Side-chain substitutions in a nanobody directed at a YceI-like protein

A site built largely from loops, with nonpolar side chains lying beside basic ones, poses a problem of shape and solvation. A binder gains by burying hydrocarbon, but pays for every polar group that it strips of water without supplying a partner. Such a site was the target here, on a lipid/polyisoprenoid-binding YceI-like domain-containing protein from Actinomycetes. All structures were predictions, and effects on binding were computed from the modelled interfaces rather than measured.

Target sequence: MSVFGDWDVTIKTPIGSLAVSYTFRQTVDGAAGTATYKGETVALQDISIDGDRATWRQSVTKPMRLHLAFDVHVDGDTLSGHSRAGRLPRSAVTGTRRTRP

Starting nanobody: QVQLQESGGGLVQAGGSLRLSCAGSGRTSGIVAMAWFRQAPGKEREFVSSIASLWDLIVYRDSVKGRFTIARDNAANAVYLQMNSLKPEDTAVYYCAALDVDTGRWYWGQGTQVTVSS

Residues are numbered sequentially along each chain, not by an antibody scheme. In the starting model, the nanobody's CDR2 loop lay across target residues Leu18, Tyr37, Val60 and Pro63, while CDR3 met target Ala85, Arg87 and Leu88. All three CDRs reached target Ile15. Each step altered the best nanobody so far, called the reference, and was compared with it.

The first step, S53G + L54Q + D56W, changed CDR2, where Ser53 rested on target Pro63, Leu54 lay against target Val60, and Asp56 grazed target Lys38. The variant ranked worse and was set aside. It could not be placed reliably on the target. Added backbone flexibility, a polar amide in place of hydrocarbon, or the bulk of an indole might each have contributed.

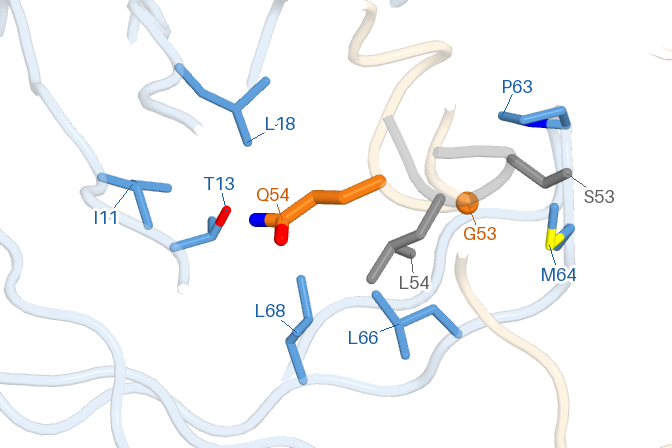
L54Q and S53G near target Pro63, Met64 and Leu66, with old side chains in gray, new ones in orange and target residues in blue. The close-ups each come from a single predicted structure, whose polar contacts are dashed; the text counts only contacts that most of the models share.

Next came A52W + W55L + T103E. In CDR2, Ala52 touched target Ile15 and Trp55 covered target Leu18 and Tyr37; in CDR3, Thr103 just reached target Arg87. This combination was predicted to weaken binding greatly, and it gave no dependable complex. Crowding at position 52 and loss of the aromatic surface at 55 were both plausible causes, but they could not be separated.

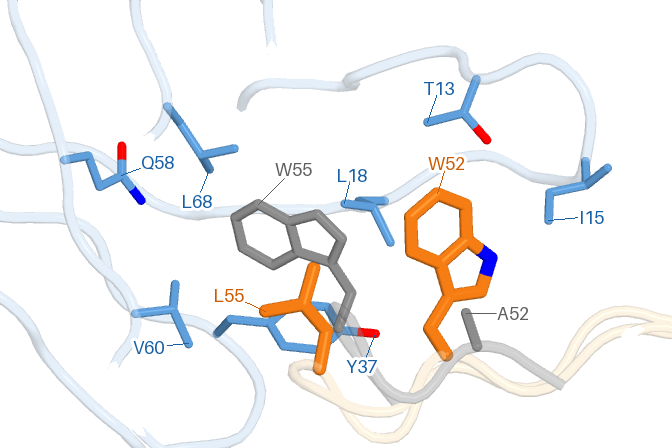
W55L and A52W among target Ile15, Leu18 and Tyr37.

L54A shortened the CDR2 leucine that lay against target Val60. The substitution was expected to enhance affinity, and the variant became the reference. Ala54 only brushed target Val60, Lys62, Pro63 and Leu66, but other residues gained: the binder's Val32 met target Leu66, and its Trp55 formed a backbone hydrogen bond with target Tyr37. A backbone hydrogen bond between binder Asp102 and target Arg87 was lost. The smaller side chain probably allowed the neighboring residues to settle more favorably.

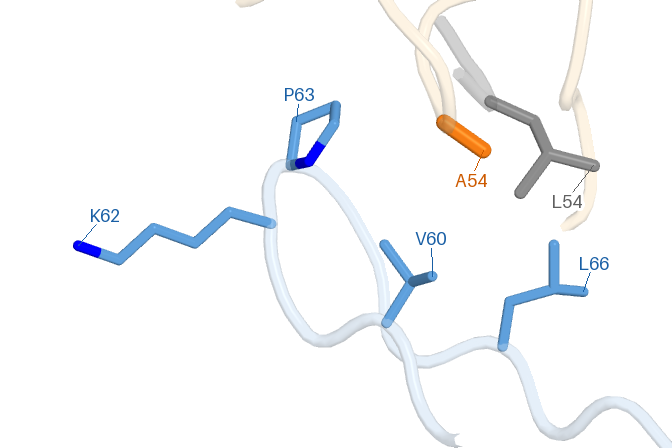
L54A beside target Val60, Lys62, Pro63 and Leu66.

In CDR3, L99T replaced a leucine that was in contact with target Leu88. The result was expected to be a much weaker binder, and the reference was kept. No convincing binding mode emerged. Threonine is shorter and carries a hydroxyl, so it was probably a poor substitute in a contact between two hydrocarbon side chains.

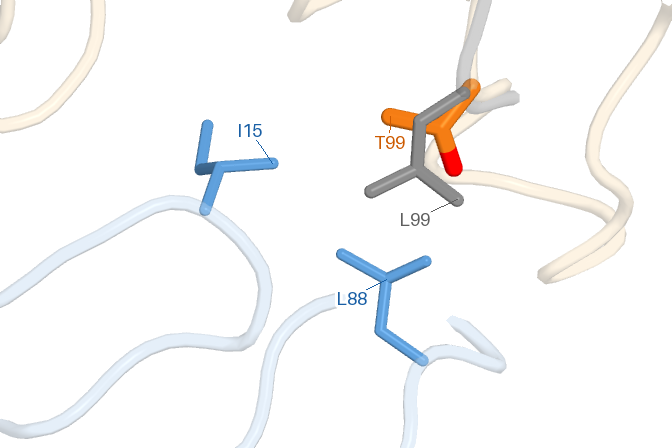
L99T with target Ile15 and Leu88, the variant laid onto the earlier design's pose.

G104P altered a CDR3 glycine that made only glancing contact with target Arg87 and Leu88. It ranked far worse, leaving the position of the nanobody uncertain. So light a contact hardly explained the loss. Glycine can adopt backbone angles forbidden to proline, and the loop may have depended on that freedom.

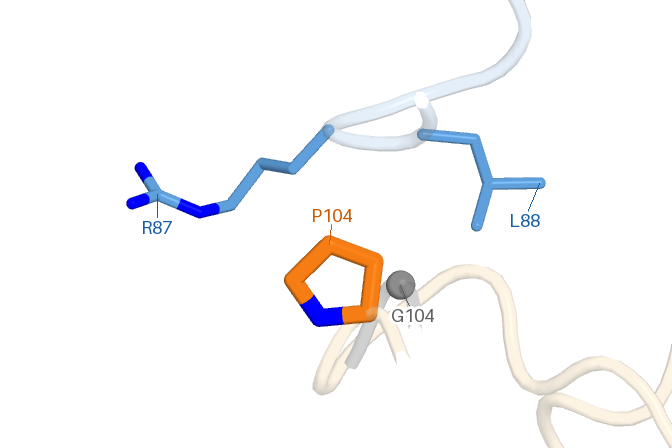
G104P near target Arg87 and Leu88.

The following step was V32L + A33S + V101L. In CDR1, Val32 touched target Met64 and Leu66, and Ala33 touched target Ile15. Val101 of CDR3 sat against target Leu66, Ala85 and Leu88, with a main-chain hydrogen bond to target Arg87. Together the substitutions were predicted to be strongly deleterious. With no trustworthy complex to inspect, the loss could not be assigned to either enlarged side chain or to the new hydroxyl.

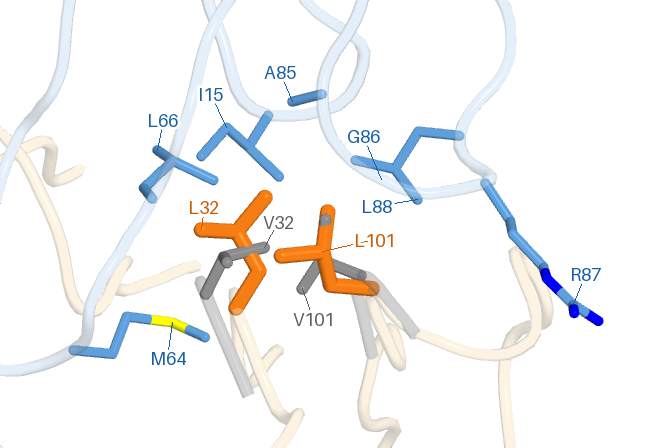
V101L and V32L with target Met64, Leu66, Ala85 and Leu88.

V101L was then made alone, lengthening the side chain next to target Leu66, Ala85 and Leu88. It was expected to reduce affinity, though less than the triple substitution had, and was not retained. Leu101 kept the contacts of the valine and added target Gly86. In CDR2, Ser50 gained a hydrogen bond to the backbone of target Ile15 and Leu57 reached that residue, but Ala52 lost touch with it, and the bond between binder Trp55 and target Tyr37 disappeared. The extra bulk seemed to have shifted the fit elsewhere.

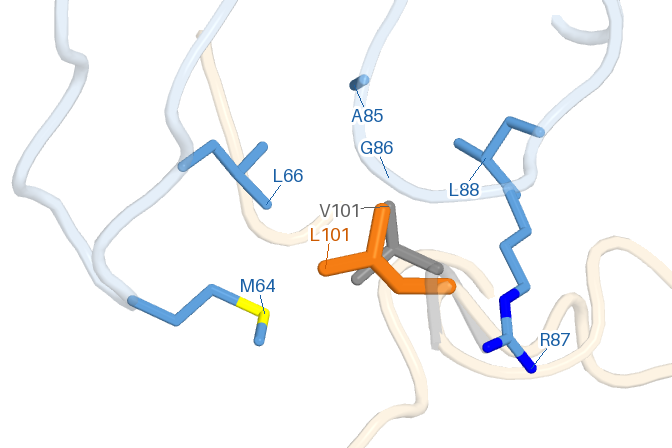
V101L among target Leu66, Ala85, Gly86, Arg87 and Leu88.

L57T + L99T + D100Y involved two loops. Leu57 of CDR2 lay over target Gly16 and Leu18, while in CDR3 Leu99 contacted target Leu88 and Asp100 skimmed it. The variant ranked far below the reference and had no well-defined placement. Since L99T alone had been enough for such a result, little could be learned about its companions.

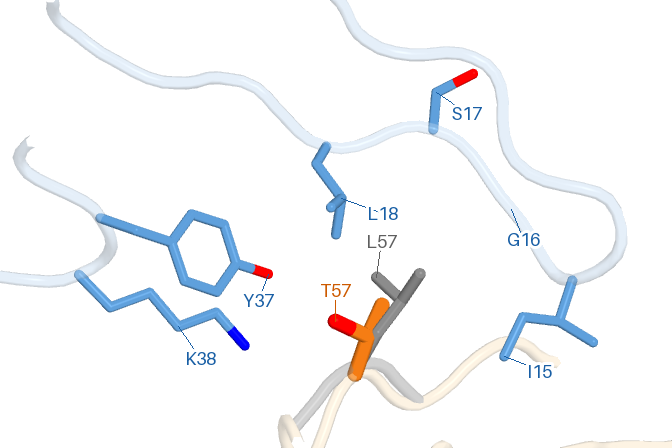
L57T near target Gly16 and Leu18, the variant laid onto the earlier design's pose.

A33D put a carboxylate in CDR1 where a methyl group had touched target Ile15. Binding was predicted to weaken sharply, and no reliable complex was obtained. An isoleucine side chain offers a charge nothing in exchange for lost water, which was the likely difficulty.

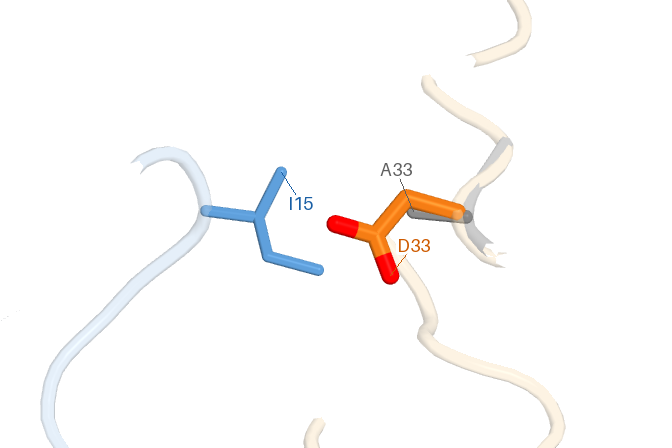
A33D beside target Ile15, the variant laid onto the earlier design's pose.

L57Q exchanged the CDR2 leucine over target Gly16 and Leu18 for a polar residue of similar size. It was expected to reduce affinity greatly. The modelling did not settle on a credible arrangement, which suggested that this position needed nonpolar character and that volume alone would not serve.

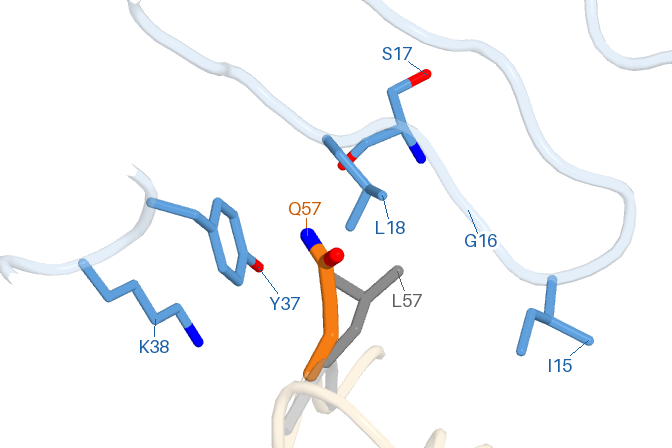
L57Q near target Gly16 and Leu18, the variant laid onto the earlier design's pose.

With S53M, the small CDR2 residue resting on target Pro63 became long and nonpolar. The change was predicted to be neutral, so the reference stood. Met53 made only light contact with target Pro63 and Met64, and binder Trp55 lost its backbone hydrogen bond with target Tyr37. The longer chain apparently found little to bury itself against.

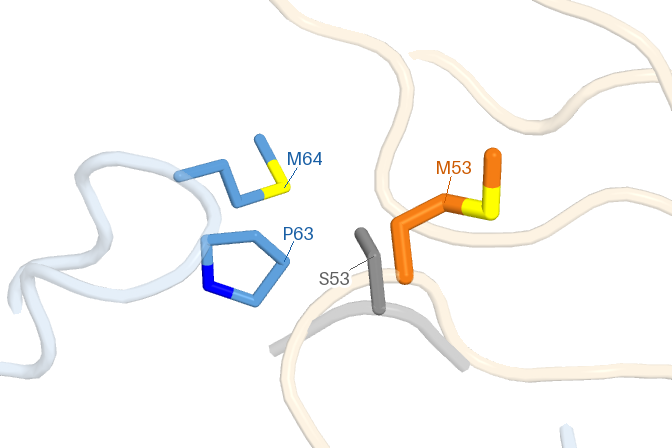
S53M next to target Pro63 and Met64.

A52S added a hydroxyl to the CDR2 alanine touching target Ile15. This substitution was predicted to be beneficial and was carried forward with L54A. Ser52 itself scarcely reached Ile15, but binder Ser50 now lay against that residue, and binder Trp55 extended to target Thr13 and Pro14. The gain was probably indirect, with a residue that was still small and uncharged adjusting how CDR2 met the target loop.

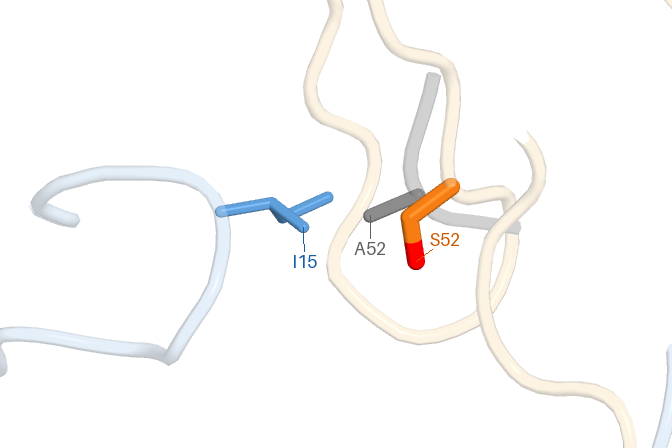
A52S beside target Ile15.

D56Q removed the charge from a CDR2 aspartate that by now made backbone hydrogen bonds with target Tyr37 and Lys38. The variant ranked about the same and was not adopted. Gln56 preserved the bond with Tyr37 and lay along Lys38 instead of bonding to it. Despite the nearby lysine, a negative charge seemed unnecessary here.

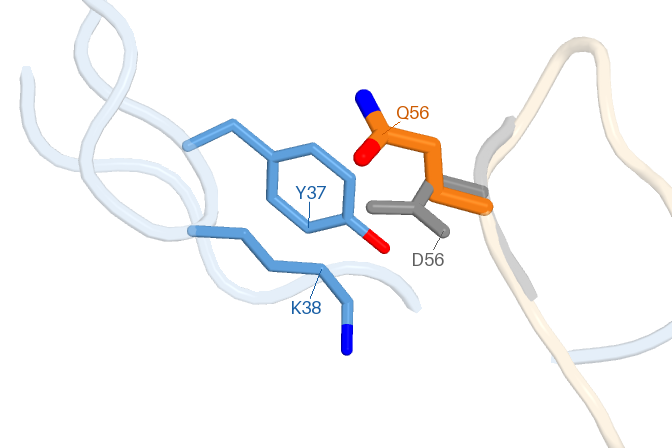
D56Q with target Tyr37 and Lys38.

In S29D + I51V + D56M, Ser29 of CDR1 had grazed target Met64, Ile51 of CDR2 had no consistent target contact, and Asp56 had been bonded to target Tyr37 and Lys38. The product was expected to be a far weaker binder. Positions 29 and 51 remained peripheral, while Met56 lost the hydrogen bonds and only brushed Lys38. Binder Ser53 slid from target Pro63 to Met64, Trp55 traded target Thr13 for Tyr37, and Ser50 left target Ile15. CDR2 appeared to have been displaced, although no single substitution could be blamed.

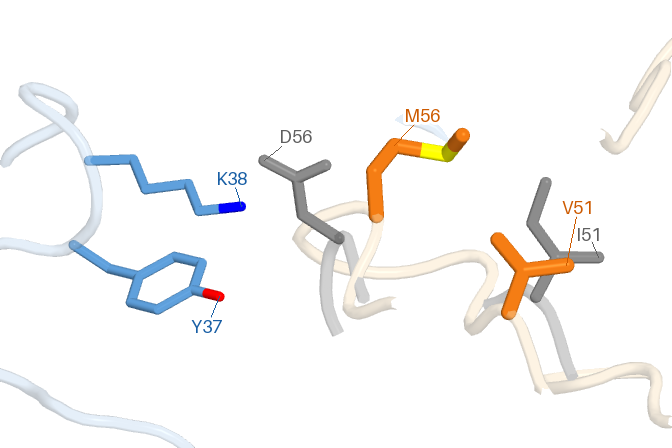
D56M and I51V with target Tyr37 and Lys38.

L99P changed the CDR3 leucine that now touched both Pro14 and Leu88 of the target. It was predicted to be highly deleterious, and the nanobody could not be positioned with any assurance. Proline, like threonine, lacks the reach of leucine, and it may also have distorted the backbone.

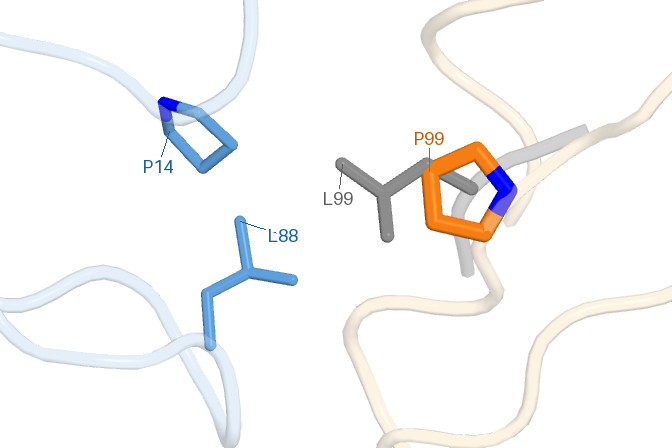
L99P with target Pro14 and Leu88, the variant laid onto the earlier design's pose.

V32L + W55F + D56Q combined changes in CDR1 and CDR2. Val32 had touched target Met64. Trp55 had spread over target Thr13, Pro14, Ile15, Leu18 and Leu88, with a backbone hydrogen bond to target Tyr37, and Asp56 had been bonded to target Tyr37 and Lys38. The combination was predicted to strengthen binding and became the new reference. Leu32 now contacted target Ile15. Phe55 lay against target Thr13, Ile15, Leu18 and Leu66 and kept the bond with Tyr37, while Gln56 rested on Lys38. Binder Ser50 and Leu57 drew away from Ile15, and Leu57 also left Leu18. Because D56Q alone had been neutral, a better nonpolar fit at 32 or 55 was the likelier explanation, but neither was tested singly.

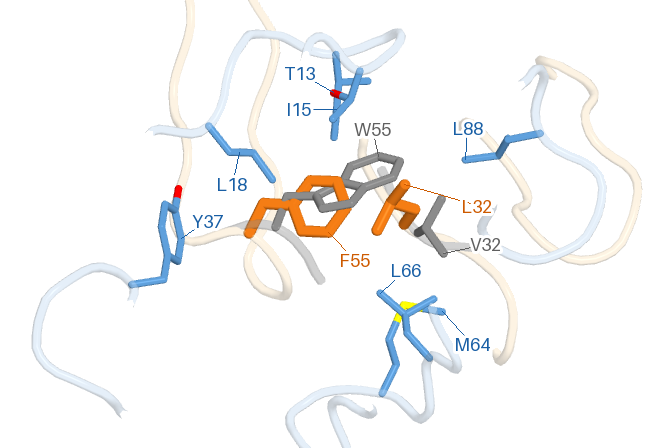
W55F and V32L among target Thr13, Ile15, Leu18, Tyr37 and Leu66.

W106I replaced the CDR3 tryptophan that bordered target Ile15 with a smaller aliphatic residue. The variant ranked much worse and was dropped. Ile106 made no lasting contact with the target, and binder Phe55 lost touch with target Thr13. Hydrophobicity was evidently not enough; the span of the indole was probably needed to reach Ile15.

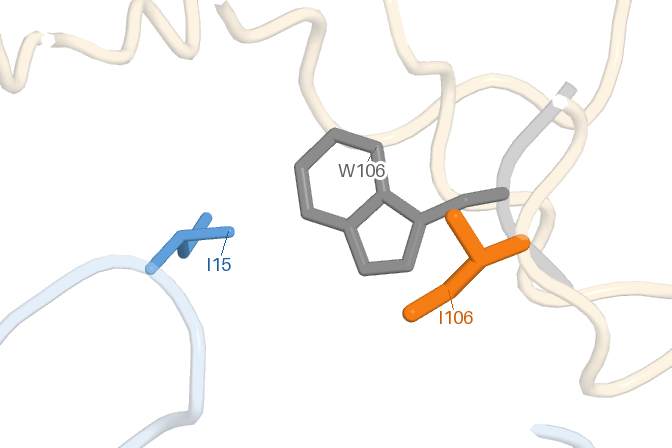
W106I near target Ile15.

Q56G removed the CDR2 side chain lying along target Lys38. It was expected to reduce affinity, and glutamine was kept. Gly56 made a backbone hydrogen bond with Lys38, and binder Leu57 regained target Ile15 and Leu18. However, binder Phe55 moved from target Thr13 and Ile15 toward Tyr37, and Ala54 lost target Met64. As aspartate and glutamine had performed alike, the flexibility of glycine may have mattered more than the loss of any particular side-chain contact.

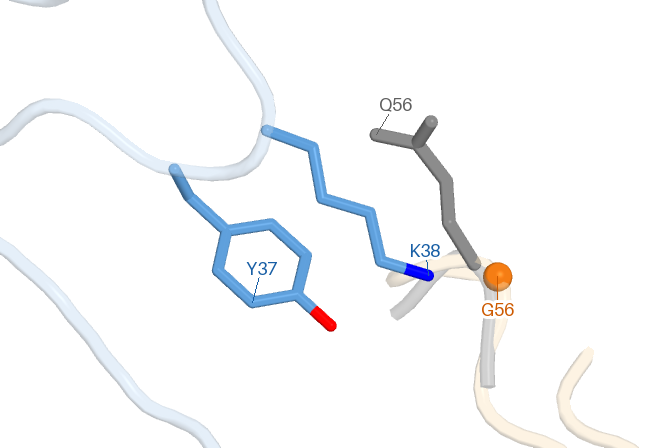
Q56G with target Tyr37 and Lys38.

S52D introduced a charge at the CDR2 serine that just touched target Ile15. The substitution was predicted to weaken binding severely, and no credible complex was found. Alanine and serine had been accommodated here, whereas variants with aspartate or tryptophan had not, which pointed to a confined space suited to small, uncharged residues.

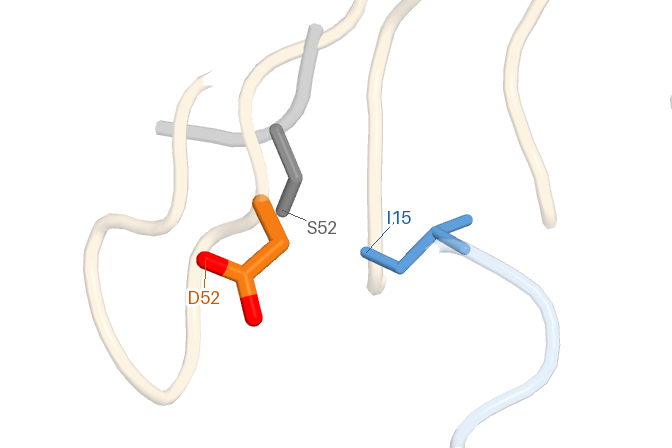
S52D beside target Ile15.

The best design overall therefore carried V32L + A52S + L54A + W55F + D56Q. It ranked far better than the starting nanobody, although its predicted interface was only moderately confident.

Final nanobody: QVQLQESGGGLVQAGGSLRLSCAGSGRTSGILAMAWFRQAPGKEREFVSSISSAFQLIVYRDSVKGRFTIARDNAANAVYLQMNSLKPEDTAVYYCAALDVDTGRWYWGQGTQVTVSS

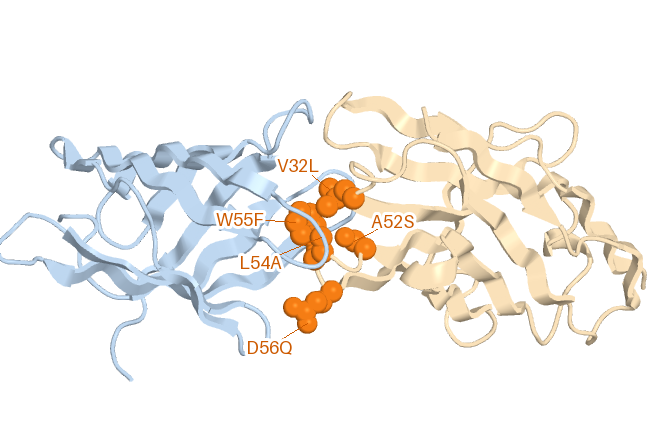
The whole final complex, with the target in pale blue, the nanobody in pale orange and the side chains that differ from the start as orange spheres.

The predictions favored a mainly nonpolar interface organized around target Ile15, which was enclosed by the binder's Leu32, Ala33, Phe55 and Trp106. Position 33 was best left small and nonpolar, and 106 large and aromatic. An aromatic ring at 55 was common to every reference, and the phenylalanine linked target Ile15 to Leu18 and Leu66. Leucine was preferred at binder position 57, over target Gly16, and at 99, against target Leu88. Valine suited 101 better than leucine did, sitting by target Leu66, Ala85 and Leu88 while its main chain bonded to target Arg87.

Elsewhere in the binder, the models favored small residues, serine at 52 and alanine at 54. Position 53 tolerated methionine without gain, and 56, beside target Lys38, accepted aspartate or glutamine. The changes to avoid, by these predictions, were a carboxylate at 33 or 52 next to target Ile15, polar replacements for the leucines at 57 and 99, a smaller side chain at 106, glycine at 56, and proline at 99 or 104 in CDR3.